# Reshaping a nanobody against an I36 peptidase inhibitor

The target, an Actinomycetes protein of peptidase inhibitor family I36: MASAPGASAAGSAASDEPWPPGNCPQGSFCVWPNWATIPDPAPTEPPSVVTNQDWTGKAPALTYYNYTSRNADLGYLYTLPDGSQRPNTFCVPAHQGNIFYLPVEVTKVTFRDSAC

The starting nanobody (VHH): QLQLVESGGGLVQAGGSLRLSCTASGSNDDMGWFRQGPGKEREFVAVIRWDDGNTYYVDSVKGRFTISRDNAKNTLYLQMNSLKSEDTAVYYCAAGYDFSTINGLYWGKGTRVTVSS

The predicted pose of the binder on its target:
Amino acid sequence: MASAPGASAAGSAASDEPWPPGNCPQGSFCVWPNWATIPDPAPTEPPSVVTNQDWTGKAPALTYYNYTSRNADLGYLYTLPDGSQRPNTFCVPAHQGNIFYLPVEVTKVTFRDSAC
Amino acid sequence: QLQLVESGGGLVQAGGSLRLSCTASGSNDDMGWFRQGPGKEREFVAVIRWDDGNTYYVDSVKGRFTISRDNAKNTLYLQMNSLKSEDTAVYYCAAGYDFSTINGLYWGKGTRVTVSS
Repeated sequence: MASAPGASAAGSAASDEPWPPGNCPQGSFCVWPNWATIPDPAPTEPPSVVTNQDWTGKAPALTYYNYTSRNADLGYLYTLPDGSQRPNTFCVPAHQGNIFYLPVEVTKVTFRDSAC
Repeated sequence: QLQLVESGGGLVQAGGSLRLSCTASGSNDDMGWFRQGPGKEREFVAVIRWDDGNTYYVDSVKGRFTISRDNAKNTLYLQMNSLKSEDTAVYYCAAGYDFSTINGLYWGKGTRVTVSS
């Protein structure tokens, strides 16, 4: 496994994958409905989204990890205080992952060739 | 314009308790706490949902910290019990219409908590 600098939640970690990919297959973007414990590895439950190409759908989400060599835009539905939902999007760099601080519904993964 | 003002930080012995407060100038949003320890990146601690009052905590503080809010006073609280030296950090109040990622948040200036052994 190639070493990479990390999106560090907690540390000055070594040359390992910044977030251990867990059960996310190499080459895939993964989303889980369960929380990872930061800075710990991805959840041990099966991912609810596993994709190596652009994806559209609806999946509950608390953790994501981009185990691909490409940057990807992750689209999700955010719930406003009045209960309505609005879409939002952010870029997830290759070999990086994080948690959502609240449960959301991811709707789209779009791979890009450009930087985040 | 949302403004967040934290208070309640200080020096406390390990095993002790401390209560942080955060007063918001505007209402409407999910609110939560993050912290940044020495030489570390800012990490999520806890959040309370505006709409249903549900709370979520990072595992390292579950059972020890309690987040709550008083909507009449527009004030967020963090009750911290059984404090450990690893809880030493600057604690930041955060709020946002989209509290799902760090990019959607507004921040207070922080209040320092030091836990001595």

The site combined a strand surface bearing target Y76, Y78, N88 and F90 with loops carrying W35, P81 and F100 to P103. The binder's CDR3 lay across the strands and paired its backbone with target Y101. CDR2 reached target P81, while binder F34, F44, V47 and Y56 covered the patch around target W35, Y101 and L102.

Numbering is sequential along each chain and follows no antibody scheme. The structures and binding effects described here, however plausible, were computed rather than measured.

## Round 1: W50→I

W50→I in CDR2 was predicted to diminish binding. The tryptophan had rested against target P81, and the variant could not be placed reliably. An aromatic face suits a proline ring, and isoleucine probably could not reproduce that fit.

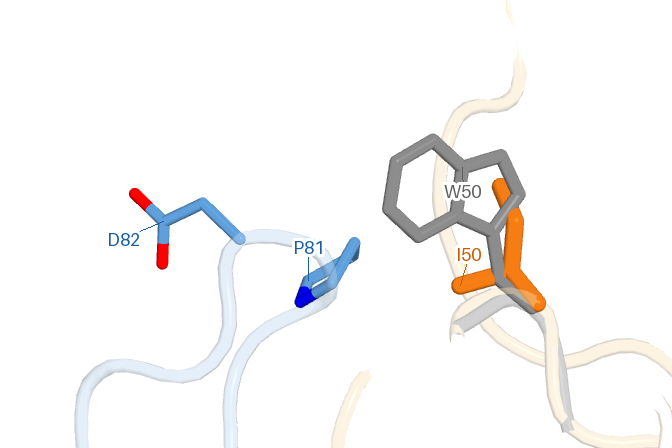
W50→I overlaid on the earlier pose near target P81 and D82, with the old side chain gray, the new one orange and target residues blue. Only one of the repeated predictions is pictured each time, with dashes for its possible hydrogen bonds; the text follows the consensus of the predictions, so the two can differ.

## Round 2: N28→L

With N28→L in CDR1, the modelled interface probably deteriorated. The asparagine had only grazed target P81, and the variant had no dependable pose. So marginal a contact offered little explanation.

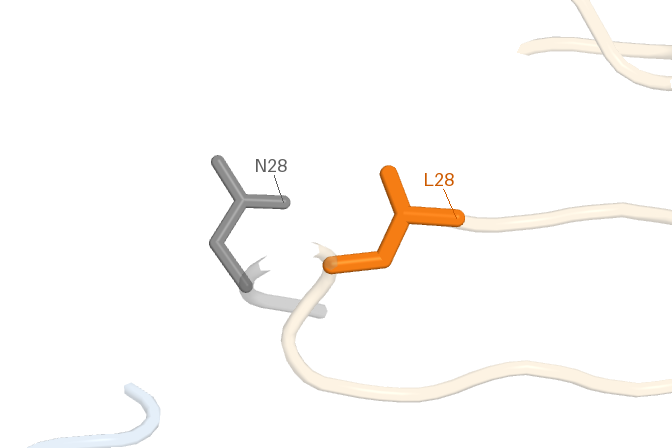
N28→L overlaid on the earlier pose, with no target residue close enough to draw.

## Round 3: S100→A

S100→A in CDR3 was predicted to boost binding, and this design became the current lead. Serine's hydrogen bond to target Y76 disappeared, but alanine packed against target Y78 and kept the backbone pairing with target Y101. Binder F99 also gained target L102, while binder T101 lost target F90. Among these aromatic rings, a small nonpolar group apparently served better than a hydroxyl, which is costly to strip of water.

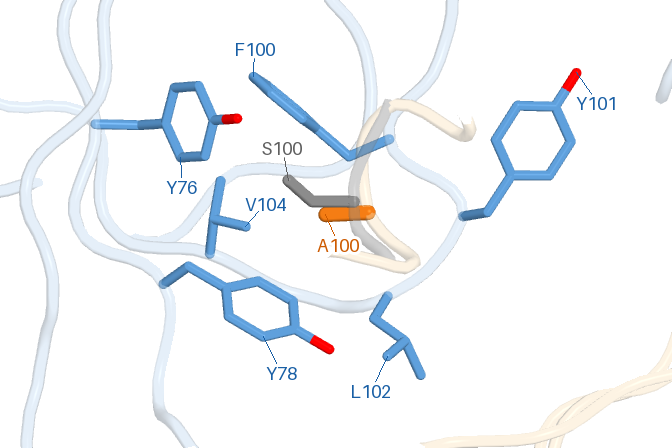
S100→A among target Y76, Y78, F100, Y101, L102 and V104.

## Round 4: A100→M

The modelled interface deteriorated sharply with A100→M. Alanine had fitted against target Y78 where the two backbones met, whereas methionine yielded no credible pose. The space most likely accepted only a small side chain.

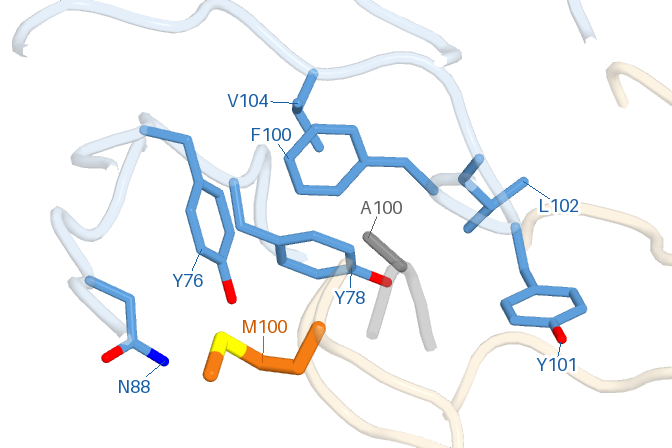
A100→M overlaid on the earlier pose near target Y76, Y78, N88 and Y101.

## Round 5: T101→L

Binder T101→L was predicted to diminish binding greatly. Threonine had touched target Y76 and F100, and the leucine variant found no reliable placement. Added hydrophobicity was apparently not enough beside these rings, perhaps because leucine's branched end fitted poorly.

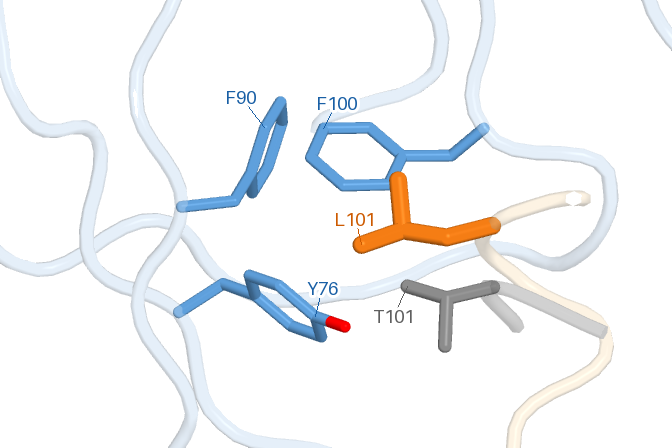
T101→L beside target Y76, F90 and F100.

## Round 6: D98→N

After D98→N, the modelled interface deteriorated. Aspartate had hydrogen-bonded to target Y76 and N88 and touched Y78; asparagine retained only Y76 as a partner. Elsewhere, binder D30 gained a salt bridge to target R86 and binder R49 switched from target T79 to Y78, while binder W50 and Y97 lost target P81 and L80, respectively. The carboxylate, a stronger acceptor than the amide, seemed to help hold the wider interface in register.

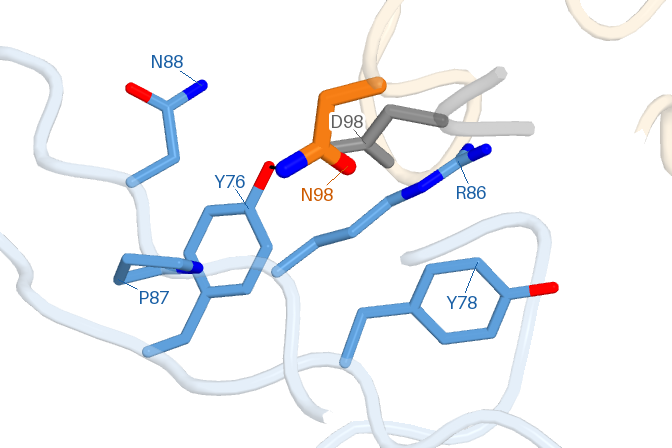
D98→N near target Y76, Y78, R86 and N88.

## Round 7: D51→S + Y97→N + F99→P

Together, D51→S + Y97→N + F99→P were predicted to diminish binding severely. Binder D51 had contacted target P81, and binder Y97 target L80. Binder F99 had lain against target Y101 and L102, with its backbone hydrogen-bonded to target Y78. No trustworthy pose remained. Proline, lacking both an aromatic ring and a backbone NH, was a plausible culprit, but its effect was not isolated.

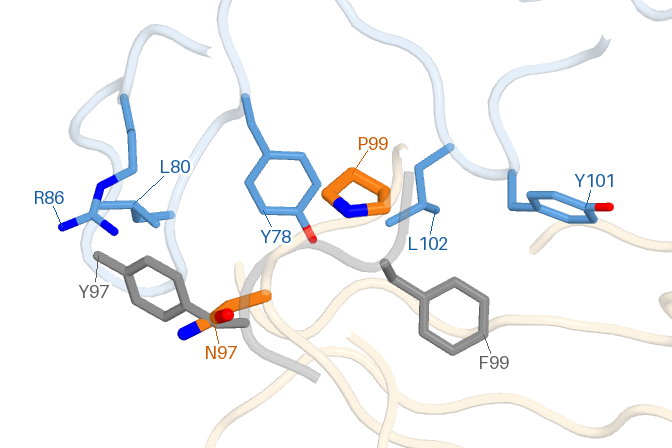
F99→P and Y97→N overlaid on the earlier pose near target Y78, L80, R86, Y101 and L102.

## Round 8: D98→W

D98→W made the modelled interface deteriorate badly, leaving the binder without a convincing placement. Tryptophan could hardly reproduce aspartate's hydrogen bonds to target Y76 and N88, and was probably too bulky as well. Taken with the asparagine result, this suggested that both size and charge mattered.

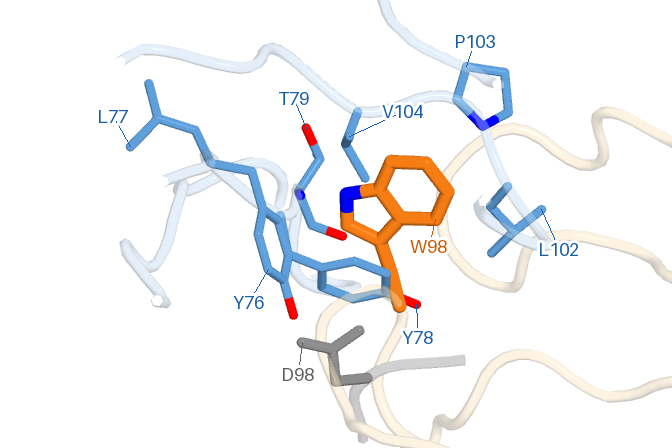
D98→W overlaid on the earlier pose near target Y76, Y78, L102 and V104.

## Round 9: N28→E

N28→E left predicted binding essentially unchanged and was not kept. Glutamate brushed target P81 much as asparagine had, and binder T101 regained target F90 without evident benefit. This edge position seemed to tolerate either polar residue.

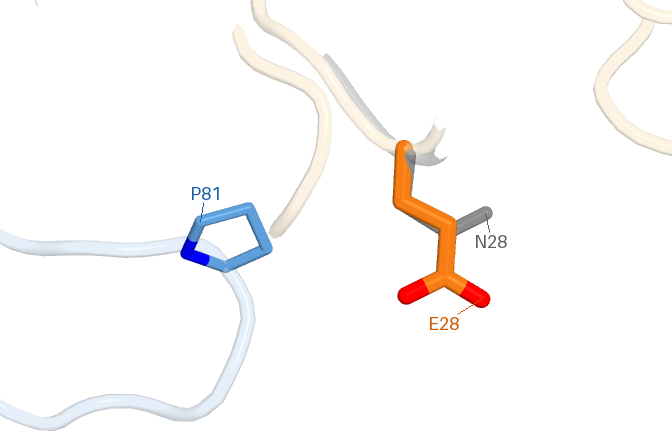
N28→E beside target P81.

## Round 10: D29→Y + Y97→D + T101→R

The modelled interface improved with D29→Y + Y97→D + T101→R, and all three entered the current lead. Binder position 29 made no lasting contact before or after. Position 97 exchanged packing against target L80 for a salt bridge with target R86. Binder R101 kept threonine's partners, target Y76 and F100, and added F90. Charge pairing and arginine's ability to lie along aromatic rings could both have helped, but the credit could not be divided.

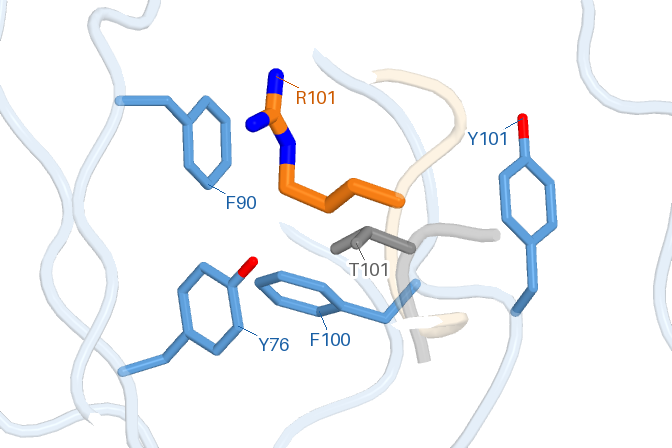
T101→R among target Y76, F90, F100 and Y101.

## Round 11: R49→F

In CDR2, R49→F was predicted to diminish binding. Arginine had hydrogen-bonded to the backbone of target T79 and touched L102; phenylalanine instead met target Y78, L80 and R86 in a shifted pose. Binder F44, D51 and N54 gained contacts with target L102, R86 and D82, respectively. However, binder D30 lost its hydrogen bond to target Y78, and both it and binder V47 left target L102. The new contacts apparently did not repay those losses.

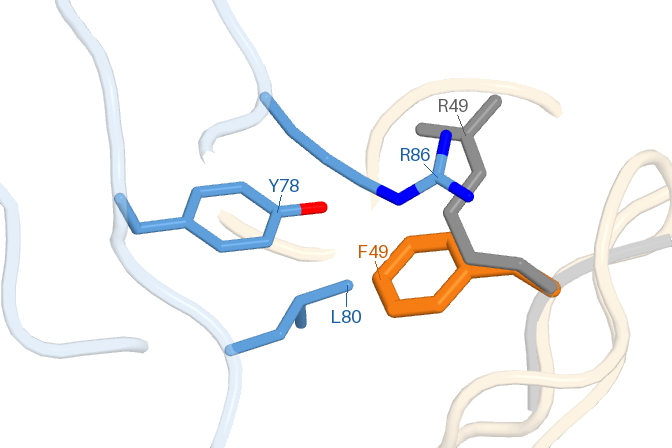
R49→F near target Y78, L80 and R86, with the old binder overlaid on the new pose.

## Round 12: R101→Y

The modelled interface deteriorated with binder R101→Y. Arginine had spanned target Y76, F90 and F100, whereas the tyrosine reached only F90. A rigid ring probably followed this surface less well than a long, flexible chain.

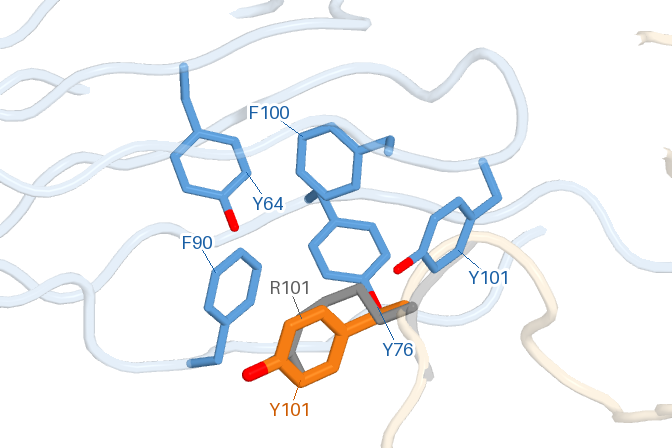
R101→Y near target Y64, Y76, F90 and F100.

## Round 13: R101→P

At the same position, R101→P was predicted to diminish binding drastically, and no pose could be trusted. Proline lacked the reach to span target Y76, F90 and F100, and may also have distorted the backbone pairing at neighbouring binder A100.

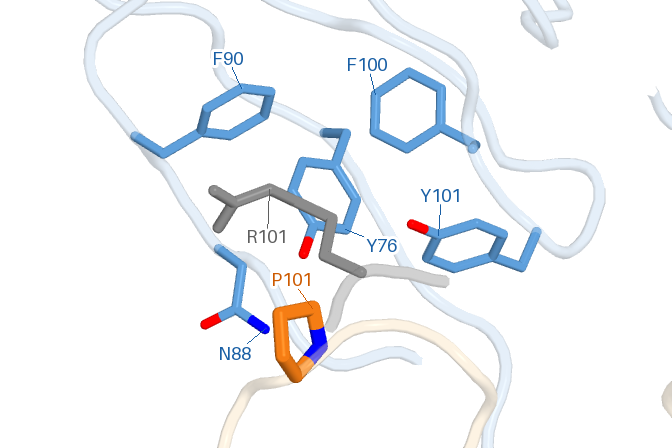
R101→P overlaid on the earlier pose near target Y76, N88, F90 and F100.

## Round 14: D51→F

D51→F was predicted to boost binding and was carried forward. In the current lead, aspartate had merely skimmed target P81; phenylalanine covered target T79, P81, D82 and G83. The backbone of binder D97 gained a hydrogen bond to target R86, although binder R49 lost target T79 and L102. The ring plausibly gave this turn a broad surface to rest on, and removing a negative charge near target D82 may have helped.

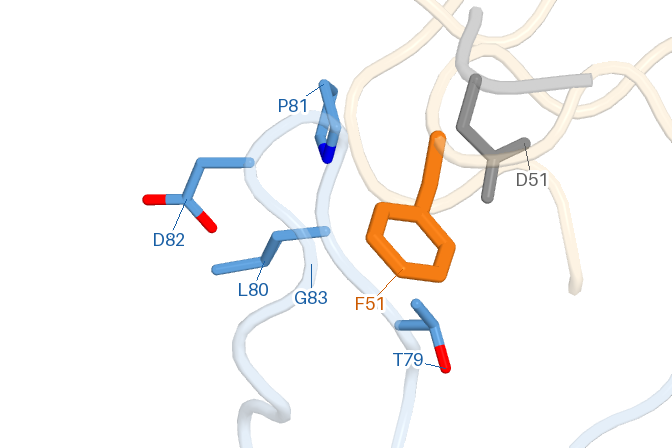
D51→F beside target T79, L80, P81, D82 and G83.

## Round 15: N103→E

With binder N103→E, the modelled interface improved, and the substitution joined the current lead. Neither residue touched the target consistently, so the contacts did not explain the gain.

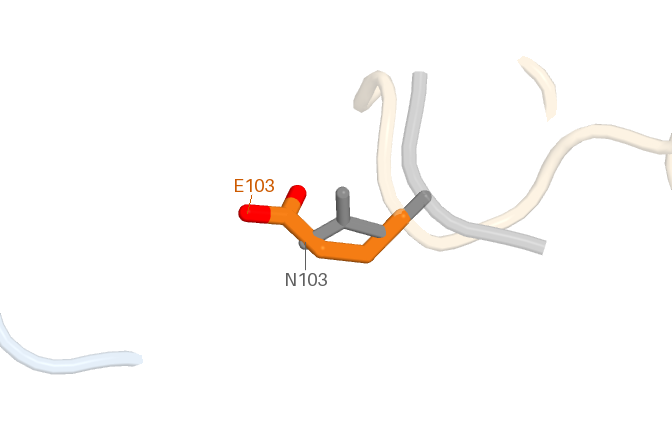
N103→E, with no target residue close enough to draw.

## Round 16: F51→S + D97→N + F99→P

F51→S + D97→N + F99→P caused the modelled interface to deteriorate steeply. The pose shifted, and serine only grazed target L80 and P81, where phenylalanine had covered the turn. Binder position 97 traded its bond to target R86 for contact with Y78. Proline touched target Y76, Y78, L102 and V104 and paired with the Y101 backbone, but lost the hydrogen bond to Y78. Binder F44 also left target Y101, and binder D98 stopped packing against target Y76 and Y78. The same three residues had fared poorly together in round 7, and again none could be blamed alone.

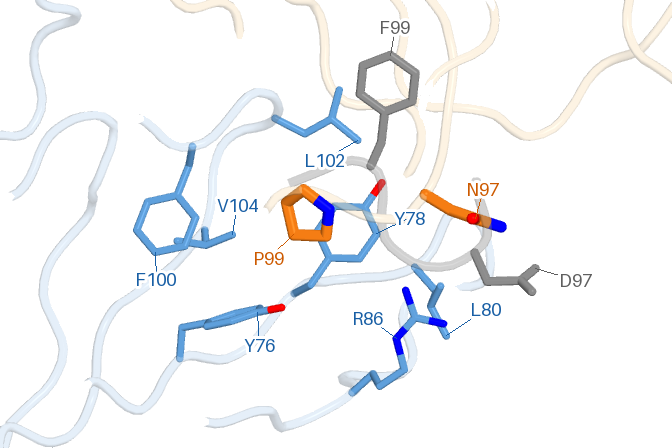
F99→P and D97→N near target Y76, Y78, R86, L102 and V104.

## The resulting design

The best design came from round 15 and carried D29→Y + D51→F + Y97→D + S100→A + T101→R + N103→E. It was predicted to bind far better than the starting nanobody, with a confidently modelled interface.

Its sequence: QLQLVESGGGLVQAGGSLRLSCTASGSNYDMGWFRQGPGKEREFVAVIRWFDGNTYYVDSVKGRFTISRDNAKNTLYLQMNSLKSEDTAVYYCAAGDDFARIEGLYWGKGTRVTVSS

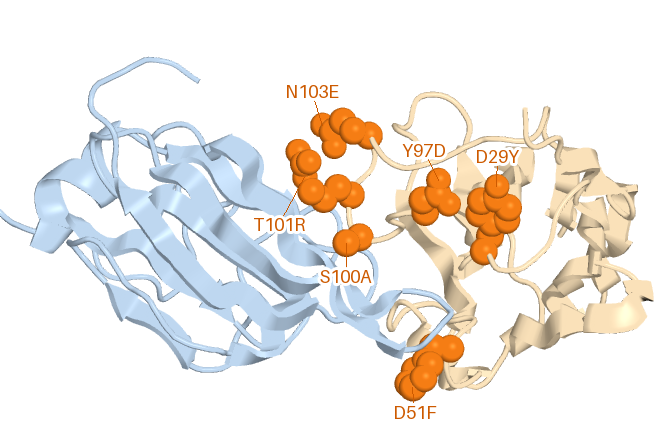
The whole final complex, with the target pale blue, the binder pale orange and side chains that differ from the start as orange spheres.

## What this target wants from a binder

The predictions favored a closely fitted CDR3. At binder position 98, that meant aspartate, which in the final model hydrogen-bonded to target Y76 and N88 and formed a salt bridge with R86. Position 100 was best as a small alanine, with its backbone paired to target Y101. Position 101 suited a long, flexible arginine across target Y76, F90 and F100.

In CDR2, the models preferred arginine at 49 and aromatic residues at 50 and 51, against the turn around target P81. Binder F34, F44, V47 and Y56 covered the patch around target W35, Y101 and L102, but were never varied. Binder E103 helped for no visible reason, while Y29 and D97 were only introduced as part of a group.

The predictions argued against bulk at binder positions 98 and 100, loss of the charge at 98, phenylalanine at 49, isoleucine at 50, and leucine, tyrosine or proline at 101. They also strongly disfavored combining serine at 51, asparagine at 97 and proline at 99.